The target is TsaE, a tRNA threonylcarbamoyladenosine biosynthesis protein from Streptomyces coelicolor: MRELGRRLAKLLRAGDLVMLSGELGAGKTTLTRGLGEGLGVRGAVTSPTFVIARVHPSLGDGPPLVHVDAYRLSGGLDEMEDLDLDVSLSDSVIVVEWGEGKVEELTEDRLRLRIDRAVGDTADEVRHVTVTGLGERWATADVSVLAG

The starting binder is a 126-residue nanobody: QVQLQESGGGLVQAGGSLRLSCAASGRTSSLLGMGWYRQAPGKEREFVATILFFNLTEYADSVKGRFTISRDNAKNTVYLQMNSLKPEDTAVYYCAALKKIKNLGGLRRPEEYDYWGQGTQVTVSS

Backbone model:
């Protein structure tokens, strides 16, 4: 997952939205750590404990990473407190960790990754990742770099 | 099929505060975000603030730290709390709403917003 996040960073630019879904412990935060490394952002990427979102500023000229943990929402979007993020969203890469498809389409252009644990005879560390690019931003994007 | 009604504008002395409201009615369940633009006489319409899904917010640099956007989804209403007002904040303030956004790079572009209110005047005297 961590290396997959680093590869993903090479495809991303300011204003991109990435949606991560999968069960708790499937690897969403580990992938986001790799993404932060690939974007060159400051600070350890961990699941927010007392906030829904965290900003990781760039150490260089790249975009900051805004990490949203929608998995902690018990009543949906209506129960979130207002967030005063010290960055421009239009200049950021936003990653949303999501447990289920409870919130419908967020933007037309989005990259969705669904992470599933392998079952049956495979090792417990095996993950199956389904990548879906939505909208004109991703219509011609070569996501094959994420393989492998 | 969405109507936006602003309120709360008025005259205030520099350093004072105002709270603008924008009530949305109609097919509001399709809205992804609401925000505020302003236009001073003889100037172009200027982005002020937007609130999106997950209560993610974006502010113009000129208002950051002084203005706060918030919403009450039960009332389909967005608020702009304006503190430490300056004469240069004098403008007509427009509420805007969007049904869908292509990407986050467009949040400051007025053409991404599908619905607009009629505006409310804010005048800050020195």
């Amino acid at each position: 997952m961590r290396e997959l996040g680093r590869r993903l960073a090479k495809l991303l630019r300011a204003g991109d939205l990435v949606m991560l879904s999968g069960e708790l412990g499937a690897g969403k935060t580990t992938l986001t750590r790799g993404l932060g490394e690939g974007l060159g952002v400051r600070g350890a990427v961990t699941s927010p404990t007392f906030v829904i979102a965290r900003v990781h500023p760039s150490l260089g000229d790249g975009p900051p990473l805004v990490h949203v943990d929608a998995y902690r929402l018990s009543g949906g979007l209506d129960e979130m407190e207002d967030l005063d993020l010290d960055v421009s969203l239009s200049d950021s890469v936003i990653v949303v960790e999501w447990g289920e498809g409870k919130v419908e389409e967020l933007t037309e252009d989005r990259l969705r990754l669904r992470i599933d644990r392998a079952v049956g005879d495979t090792a417990d560390e095996v993950r199956h990742v389904t990548v879906t690019g939505l909208g004109e931003r991703w219509a011609t994007a070569d996501v094959s770099v994420l393989a492998g | 099929q969405v109507q936006l009604q602003e309120s709360g504008g008025g005259l205030v002395q520099a350093g004072g505060s105002l709270r603008l409201s924008c009530a949305a009615s109609g097919r509001t369940s399709s809205l992804l975000g609401m925000g505020w633009y302003r236009q001073a006489p003889g100037k172009e319409r200027e982005f002020v603030a937007t609130i999106l899904f997950f209560n993610l917010t974006e502010y113009a640099d000129s208002v950051k730290g002084r203005f706060t956007i918030s919403r009450d989804n039960a009332k389909n209403t967005v608020y702009l709390q304006m503190n430490s007002l300056k004469p240069e904040d004098t403008a007509v303030y427009y509420c805007a709403a969007l049904k869908k956004i292509k990407n986050l790079g467009g949040l400051r572009r007025p053409e991404e917003y599908d619905y607009w209110g009629q505006g409310t005047q804010v005048t800050v005297s020195s």

The site on TsaE combines hydrophobic side chains, among them L17, M80, L89, I94, V103 and L106, with acidic ones such as D82, D86, E108, D109 and E136. Numbering is sequential along each chain and follows no antibody scheme. All structures and binding effects here are model predictions, and experiments might show otherwise.

## Trial 1: K102→P

Binder K102, in CDR3, has no assignable contacts, because the starting design has no reliable placement on the target. The K102→P variant, modelled with the target, is seemingly no different as a binder. It too lacks a settled pose, and the starting design remains the current lead.

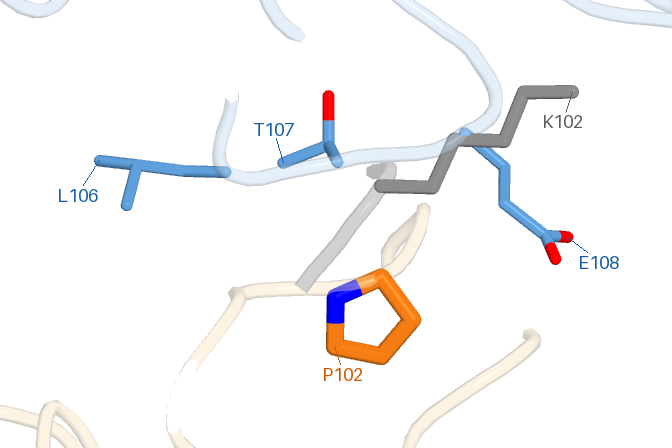
K102→P near target L106, T107 and E108, with the old binder overlaid on the new pose (old side chain gray, new orange, target residues blue). In every panel, a dashed line is a polar contact in that particular model; the text follows the consensus of the predictions, so the two can differ.

## Trial 2: G105→R and L107→E

These substitutions put charges at two CDR3 positions with no established partners. Predicted affinity, set against the current lead, comes out equally poor. No dependable interface appears, and neither is kept.

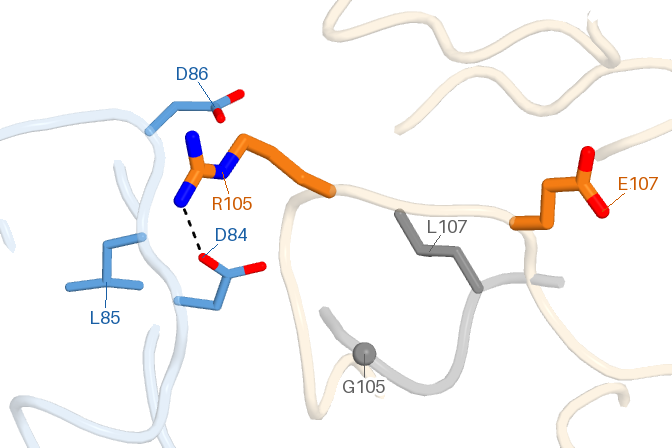
G105→R and L107→E near target D84, L85 and D86, with the old binder overlaid on the new pose.

## Trial 3: N103→H

Binder N103, also without a known partner, trades its amide for an imidazole ring. With N103→H, predicted binding stays where it was. The pose is still undefined, and asparagine remains.

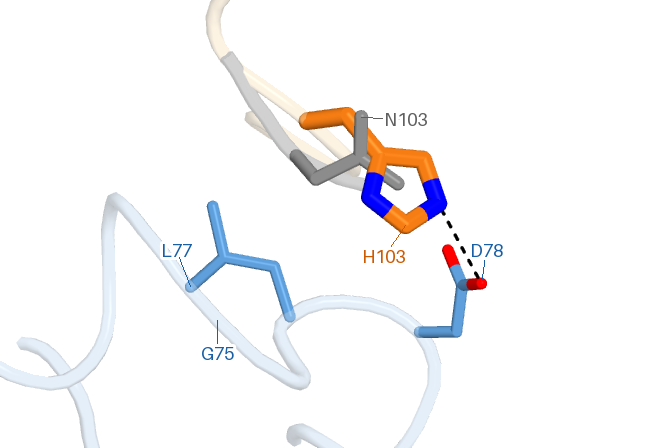
N103→H near target G75, L77 and D78, with the old binder overlaid on the new pose.

## Trial 4: L104→F

CDR3 residue L104, whose contacts are likewise undefined, becomes aromatic. In terms of predicted binding, L104→F makes the binder superior to the current lead. A pose emerges with F104 against target L89, I94 and T107, suggesting that the larger nonpolar surface helps anchor the loop. This variant becomes the current lead.

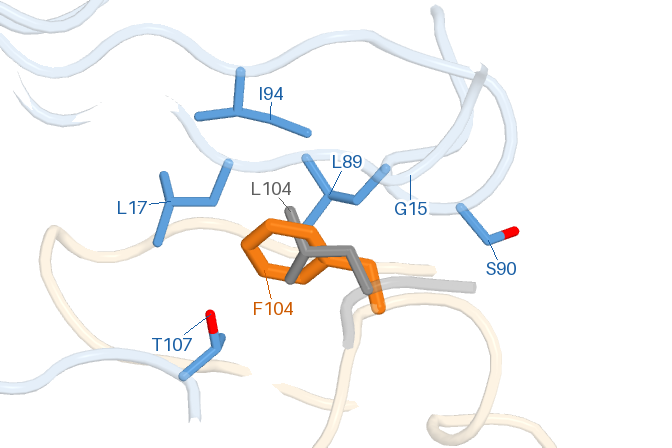
L104→F among target L17, L89, I94 and T107.

## Trial 5: K100→N

K100 in CDR3 only grazes target E108. If the binder takes on K100→N, its engagement is predicted to be severely impaired. The pose dissolves, so lysine stays. Lost attraction to an acidic surface may contribute, but so slight a contact does not explain so large an effect.

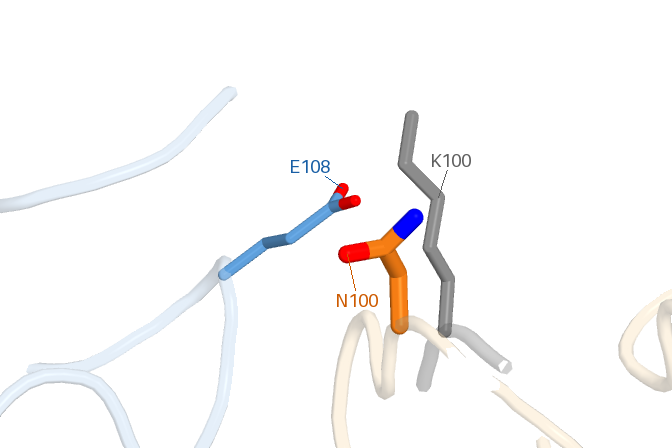
K100→N beside target E108.

## Trial 6: F53→I and N55→G

In CDR2, F53 rests on target L106, while N55 brushes M80, D82 and L83. The modelled double variant is seemingly a slightly stronger binder.

I53 meets target V103, and G55 forms a main-chain hydrogen bond with L83, perhaps because glycine permits a closer approach. Binder L32, I51 and L56 gain packing, while the salt bridge from K64 to target D86 and the hydrogen bond from N103 to target D109 disappear. Both substitutions are carried forward, though neither can be credited alone.

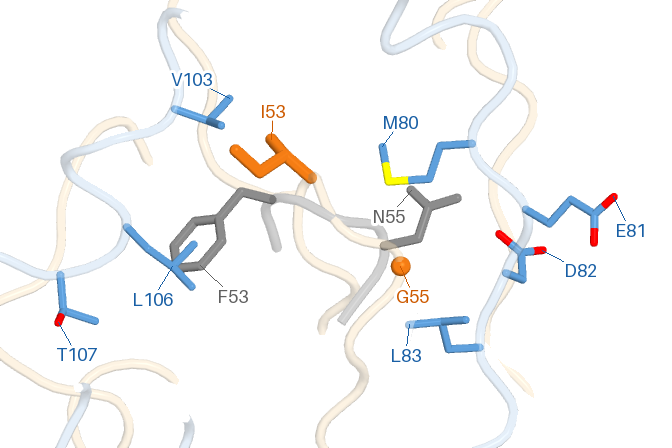
F53→I and N55→G with target M80, D82, L83, V103 and L106.

## Trial 7: I53→Y and F104→W

Binder I53 touches target V103, and F104 nestles among L89, S90, I94, L106 and T107. The variant's predicted affinity comes out far behind the current lead. No reliable pose remains, possibly because one or both larger rings fit poorly, and the pair is dropped.

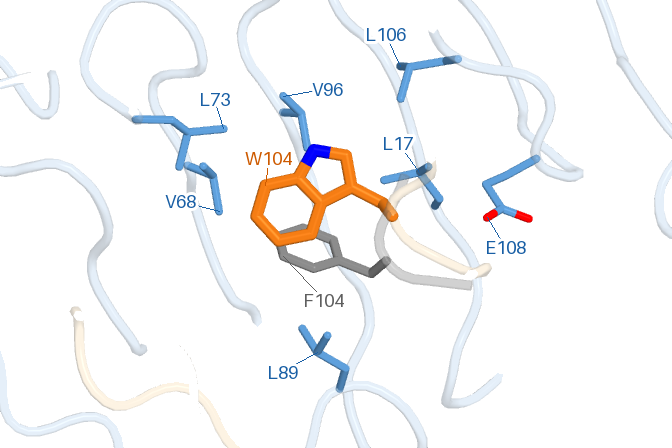
F104→W near target L17, L89 and L106, with the old binder overlaid on the new pose.

## Trial 8: K102→P and F104→L

Binder K102 makes main-chain hydrogen bonds with target E108 and D109 and a salt bridge with E136, while F104 occupies the patch around L89. With both replaced, predicted binding gets much worse. The binder loses its placement, plausibly because neighbouring CDR3 anchors are disturbed together. The current lead stands.

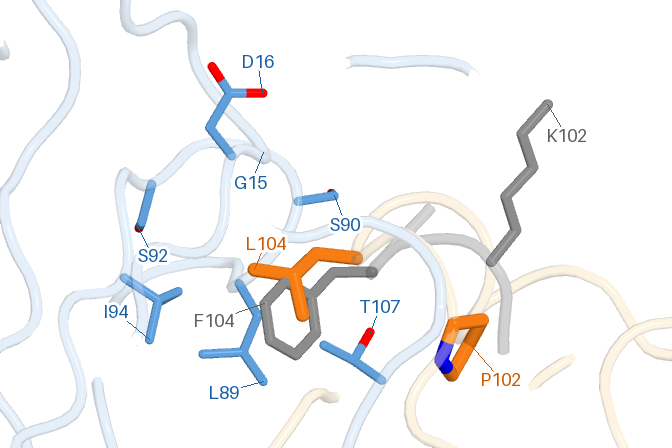
K102→P and F104→L with target L89, S90, I94 and T107.

## Trial 9: F54→I and I101→Y

F54 in CDR2 lies against target V68, A70, L73, V96 and L106. I101 in CDR3 touches T107 and bonds to the E108 backbone. For modelled binding, the substitutions make the binder inferior to the current lead. The pose becomes uncertain, this trial cannot separate their effects, and the pair is discarded.

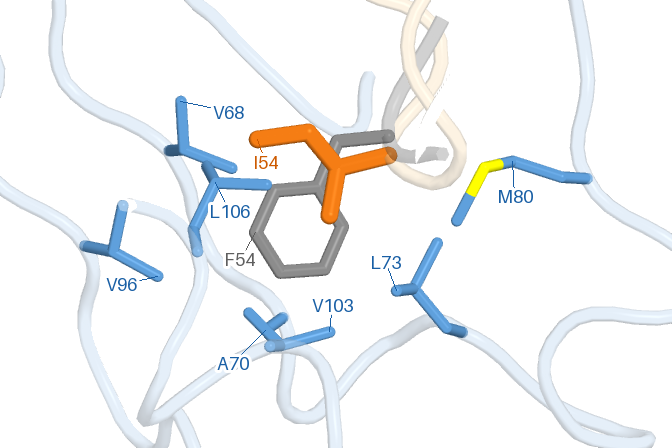
F54→I among target V68, M80, V96, V103 and L106.

## Trial 10: F54→E

Binder F54 has entirely nonpolar partners, including target V68 and V96. If it becomes glutamate, engagement is expected to be greatly impaired. No credible pose survives, probably because burying a carboxylate among hydrocarbons is costly. Glutamate is rejected.

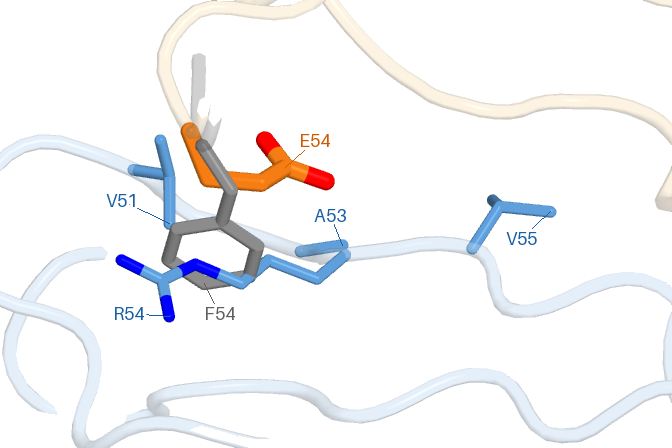
F54→E near target V51, A53, R54 and V55, with the old binder overlaid on the new pose.

## Trial 11: K102→S

Binder K102 lies along target D109 and pairs its charge with E136. The K102→S variant, modelled in the complex, is seemingly a weaker binder. Serine keeps the backbone bond to D109 but loses the one to E108 and the salt bridge, a likely cause, although CDR2 packing also shifts. Lysine is retained.

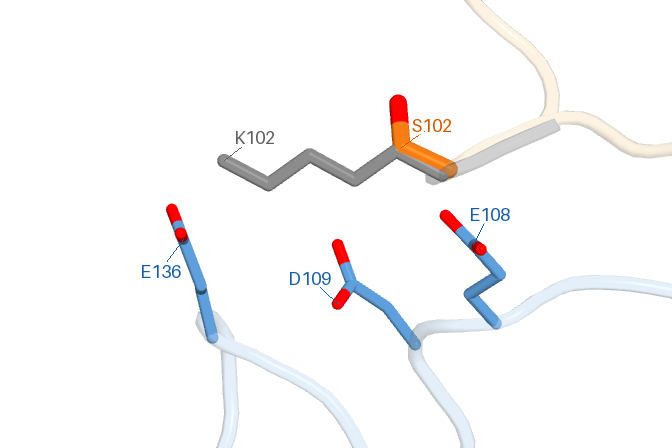
K102→S with target E108, D109 and E136.

## Trial 12: T57→H and K100→N

T57 in CDR2 skims the target around L83, while K100 now pairs with target E105 and leans on E108. Predicted affinity comes out about even with the current lead. H57 settles against L83, and N100 makes only glancing contacts. The new packing may offset the lost salt bridge, or this lead may depend less on K100 than that of trial 5. Neither substitution is kept.

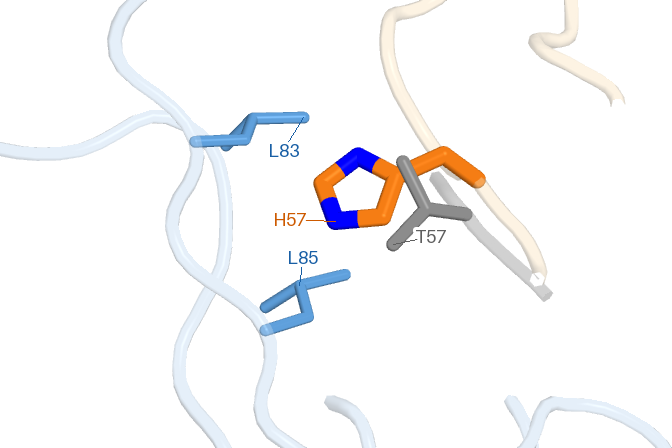
T57→H beside target L83 and L85.

## Trial 13: F104→I

Binder F104 spans target L89, S90, I94, L106 and T107. When it comes to F104→I, predicted binding stays roughly where it was. Isoleucine holds L89, S90 and I94, suggesting that an aliphatic group can suffice in this background. The current lead keeps phenylalanine.

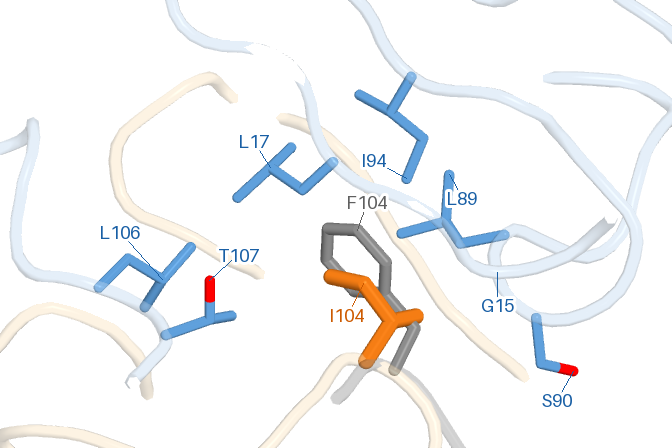
F104→I among target L89, S90, I94, L106 and T107.

## Trial 14: L56→W

L56 in CDR2 touches target V68 and L89. In computed binding, L56→W leaves the binder on par with the current lead. Tryptophan additionally reaches target L83, I94 and L106, but binder L32 and F54 give up some contacts, so gains and losses may cancel. Leucine stays.

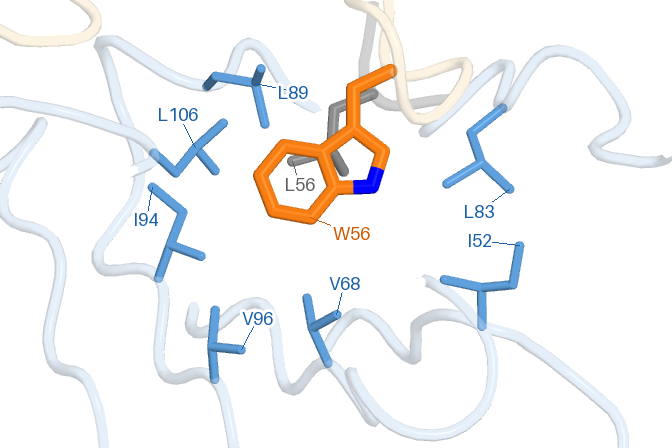
L56→W among target V68, L83, L89, I94 and L106.

## Trial 15: K102→N

Binder K102, the charge partner of target E136, becomes a shorter, neutral amide. With this substitution, engagement is predicted to be sharply impaired. The pose is lost and the variant dropped. The missing charge probably matters, though the contacts do not explain why asparagine fares worse than serine.

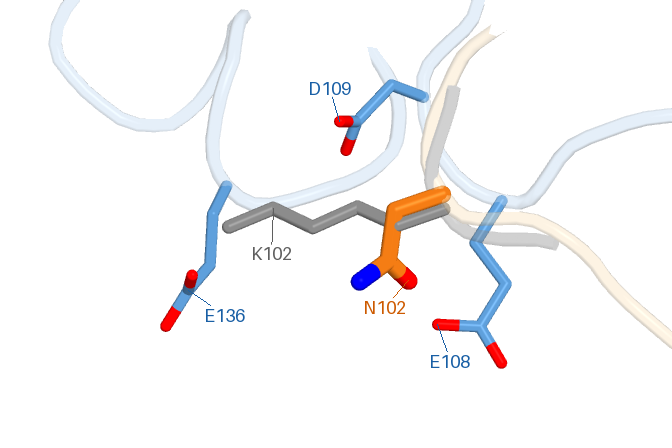
K102→N with target E108, D109 and E136.

## Trial 16: F54→L and F104→L

Binder F54 and F104 cover the patches around target V96 and L89, respectively. The modelled double-leucine variant is seemingly little different as a binder. L54 meets target M80, V96 and V103, and L104 meets L89, I94 and T107. Nonpolar character appears more important here than aromaticity, but the pair is not adopted.

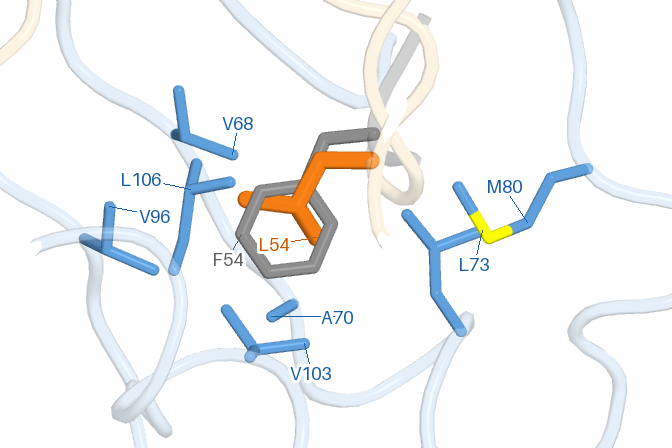
F54→L among target V68, M80, V96, V103 and L106.

## Trial 17: L32→A and I101→N

L32 in CDR1 rests on target L106, and binder I101 on T107. The variant's predicted affinity comes out behind the current lead. Its placement is unreliable, perhaps through loss of nonpolar surface at either position, and both original residues remain.

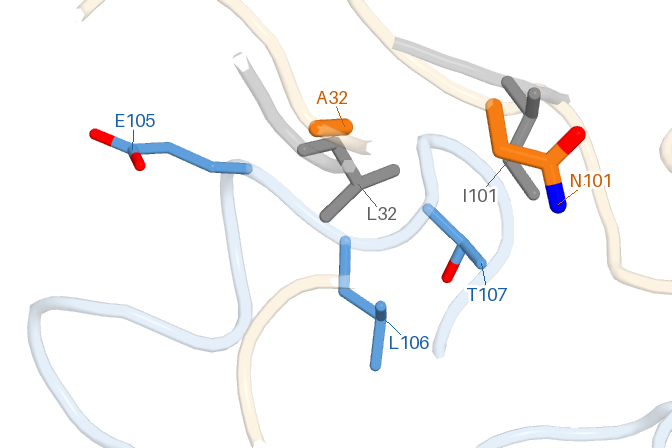
L32→A and I101→N near target E105, L106 and T107.

## Trial 18: F54→I

Binder F54, against target V68, A70, L73, V96 and L106, now changes alone. With F54→I, predicted binding gets better. Isoleucine keeps L106 and takes up M80 and V103, while binder L32 and I53 reach the target's K102 and L56 reaches L83. The compact, branched side chain may let the neighbouring residues seat more closely. This variant becomes the current lead, and it implicates I101→Y, alone or in combination, in the setback of trial 9.

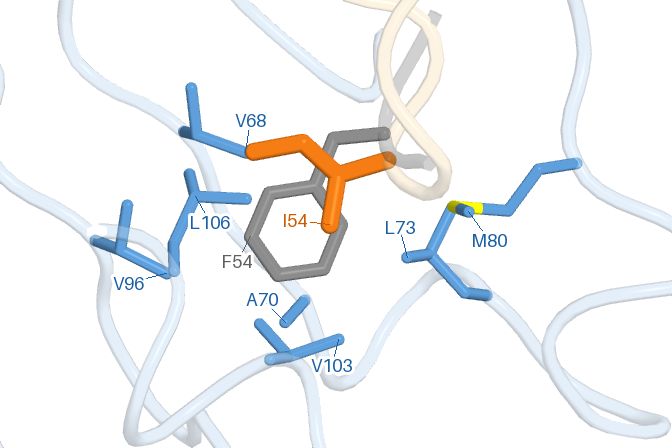
F54→I among target V68, M80, V96, V103 and L106.

## Trial 19: K102→P

Binder K102 still bonds to the backbone of target E108 and D109 and pairs with E136. In predicted binding, K102→P makes the binder inferior to the current lead. Backbone bonding persists in the model, but the salt bridge and the packing against D109 and E136 vanish, which suggests that the lysine side chain itself matters. Proline is not kept.

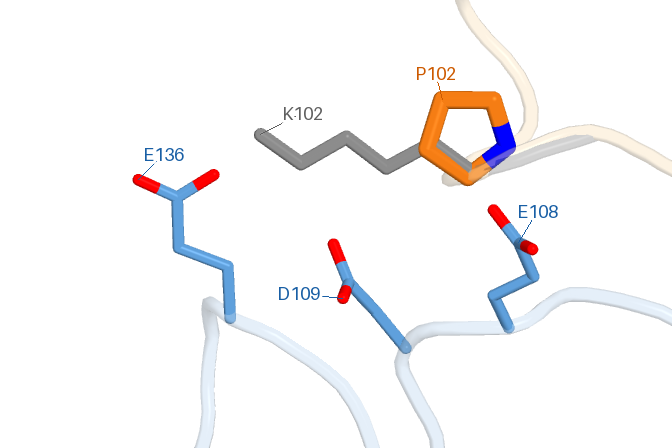
K102→P with target E108, D109 and E136.

## What the predictions favor

The best design carries F53→I, F54→I, N55→G and L104→F: QVQLQESGGGLVQAGGSLRLSCAASGRTSSLLGMGWYRQAPGKEREFVATILIIGLTEYADSVKGRFTISRDNAKNTVYLQMNSLKPEDTAVYYCAALKKIKNFGGLRRPEEYDYWGQGTQVTVSS

It is predicted to bind far better than the starting design, with moderate confidence in the interface.

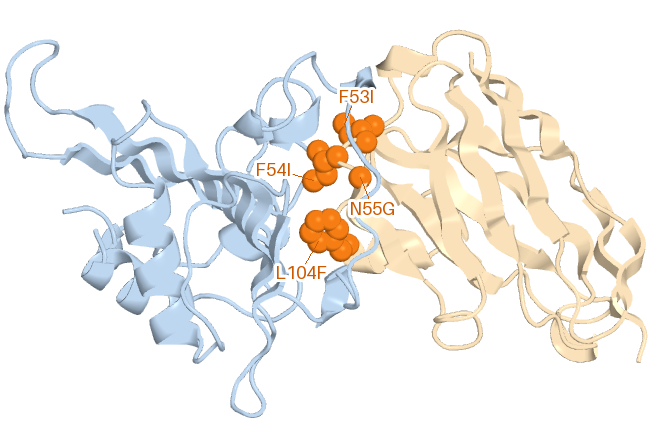
The final complex, with the target pale blue, the binder pale orange and the side chains that differ from the start as orange spheres.

The predictions favor nonpolar anchors of moderate size in both CDR2 and CDR3. At binder position 54, isoleucine does best, facing target M80, V103 and L106. At 104, phenylalanine covers the patch around target L17, L89 and I94, although isoleucine does about as well once CDR2 carries I53 and G55.

Polar contacts surround these anchors. Binder G55 bonds to the backbone of target L83, and I101 and K102 to that of the E108–D109 loop. Lysine at 102, paired with target E136, outperforms every replacement tried once a pose is established. Binder K64, R71 and K100 meet target D86, D82 and E108, respectively, though K64 and R71 are untested.

The models disfavor a negative charge at 54 and loss of the lysine at 102, and removing K100 can be costly. Paired substitutions also caution, less firmly, against larger rings at 53 and 104 and against replacing I101. Extra bulk at 56 brings no predicted gain.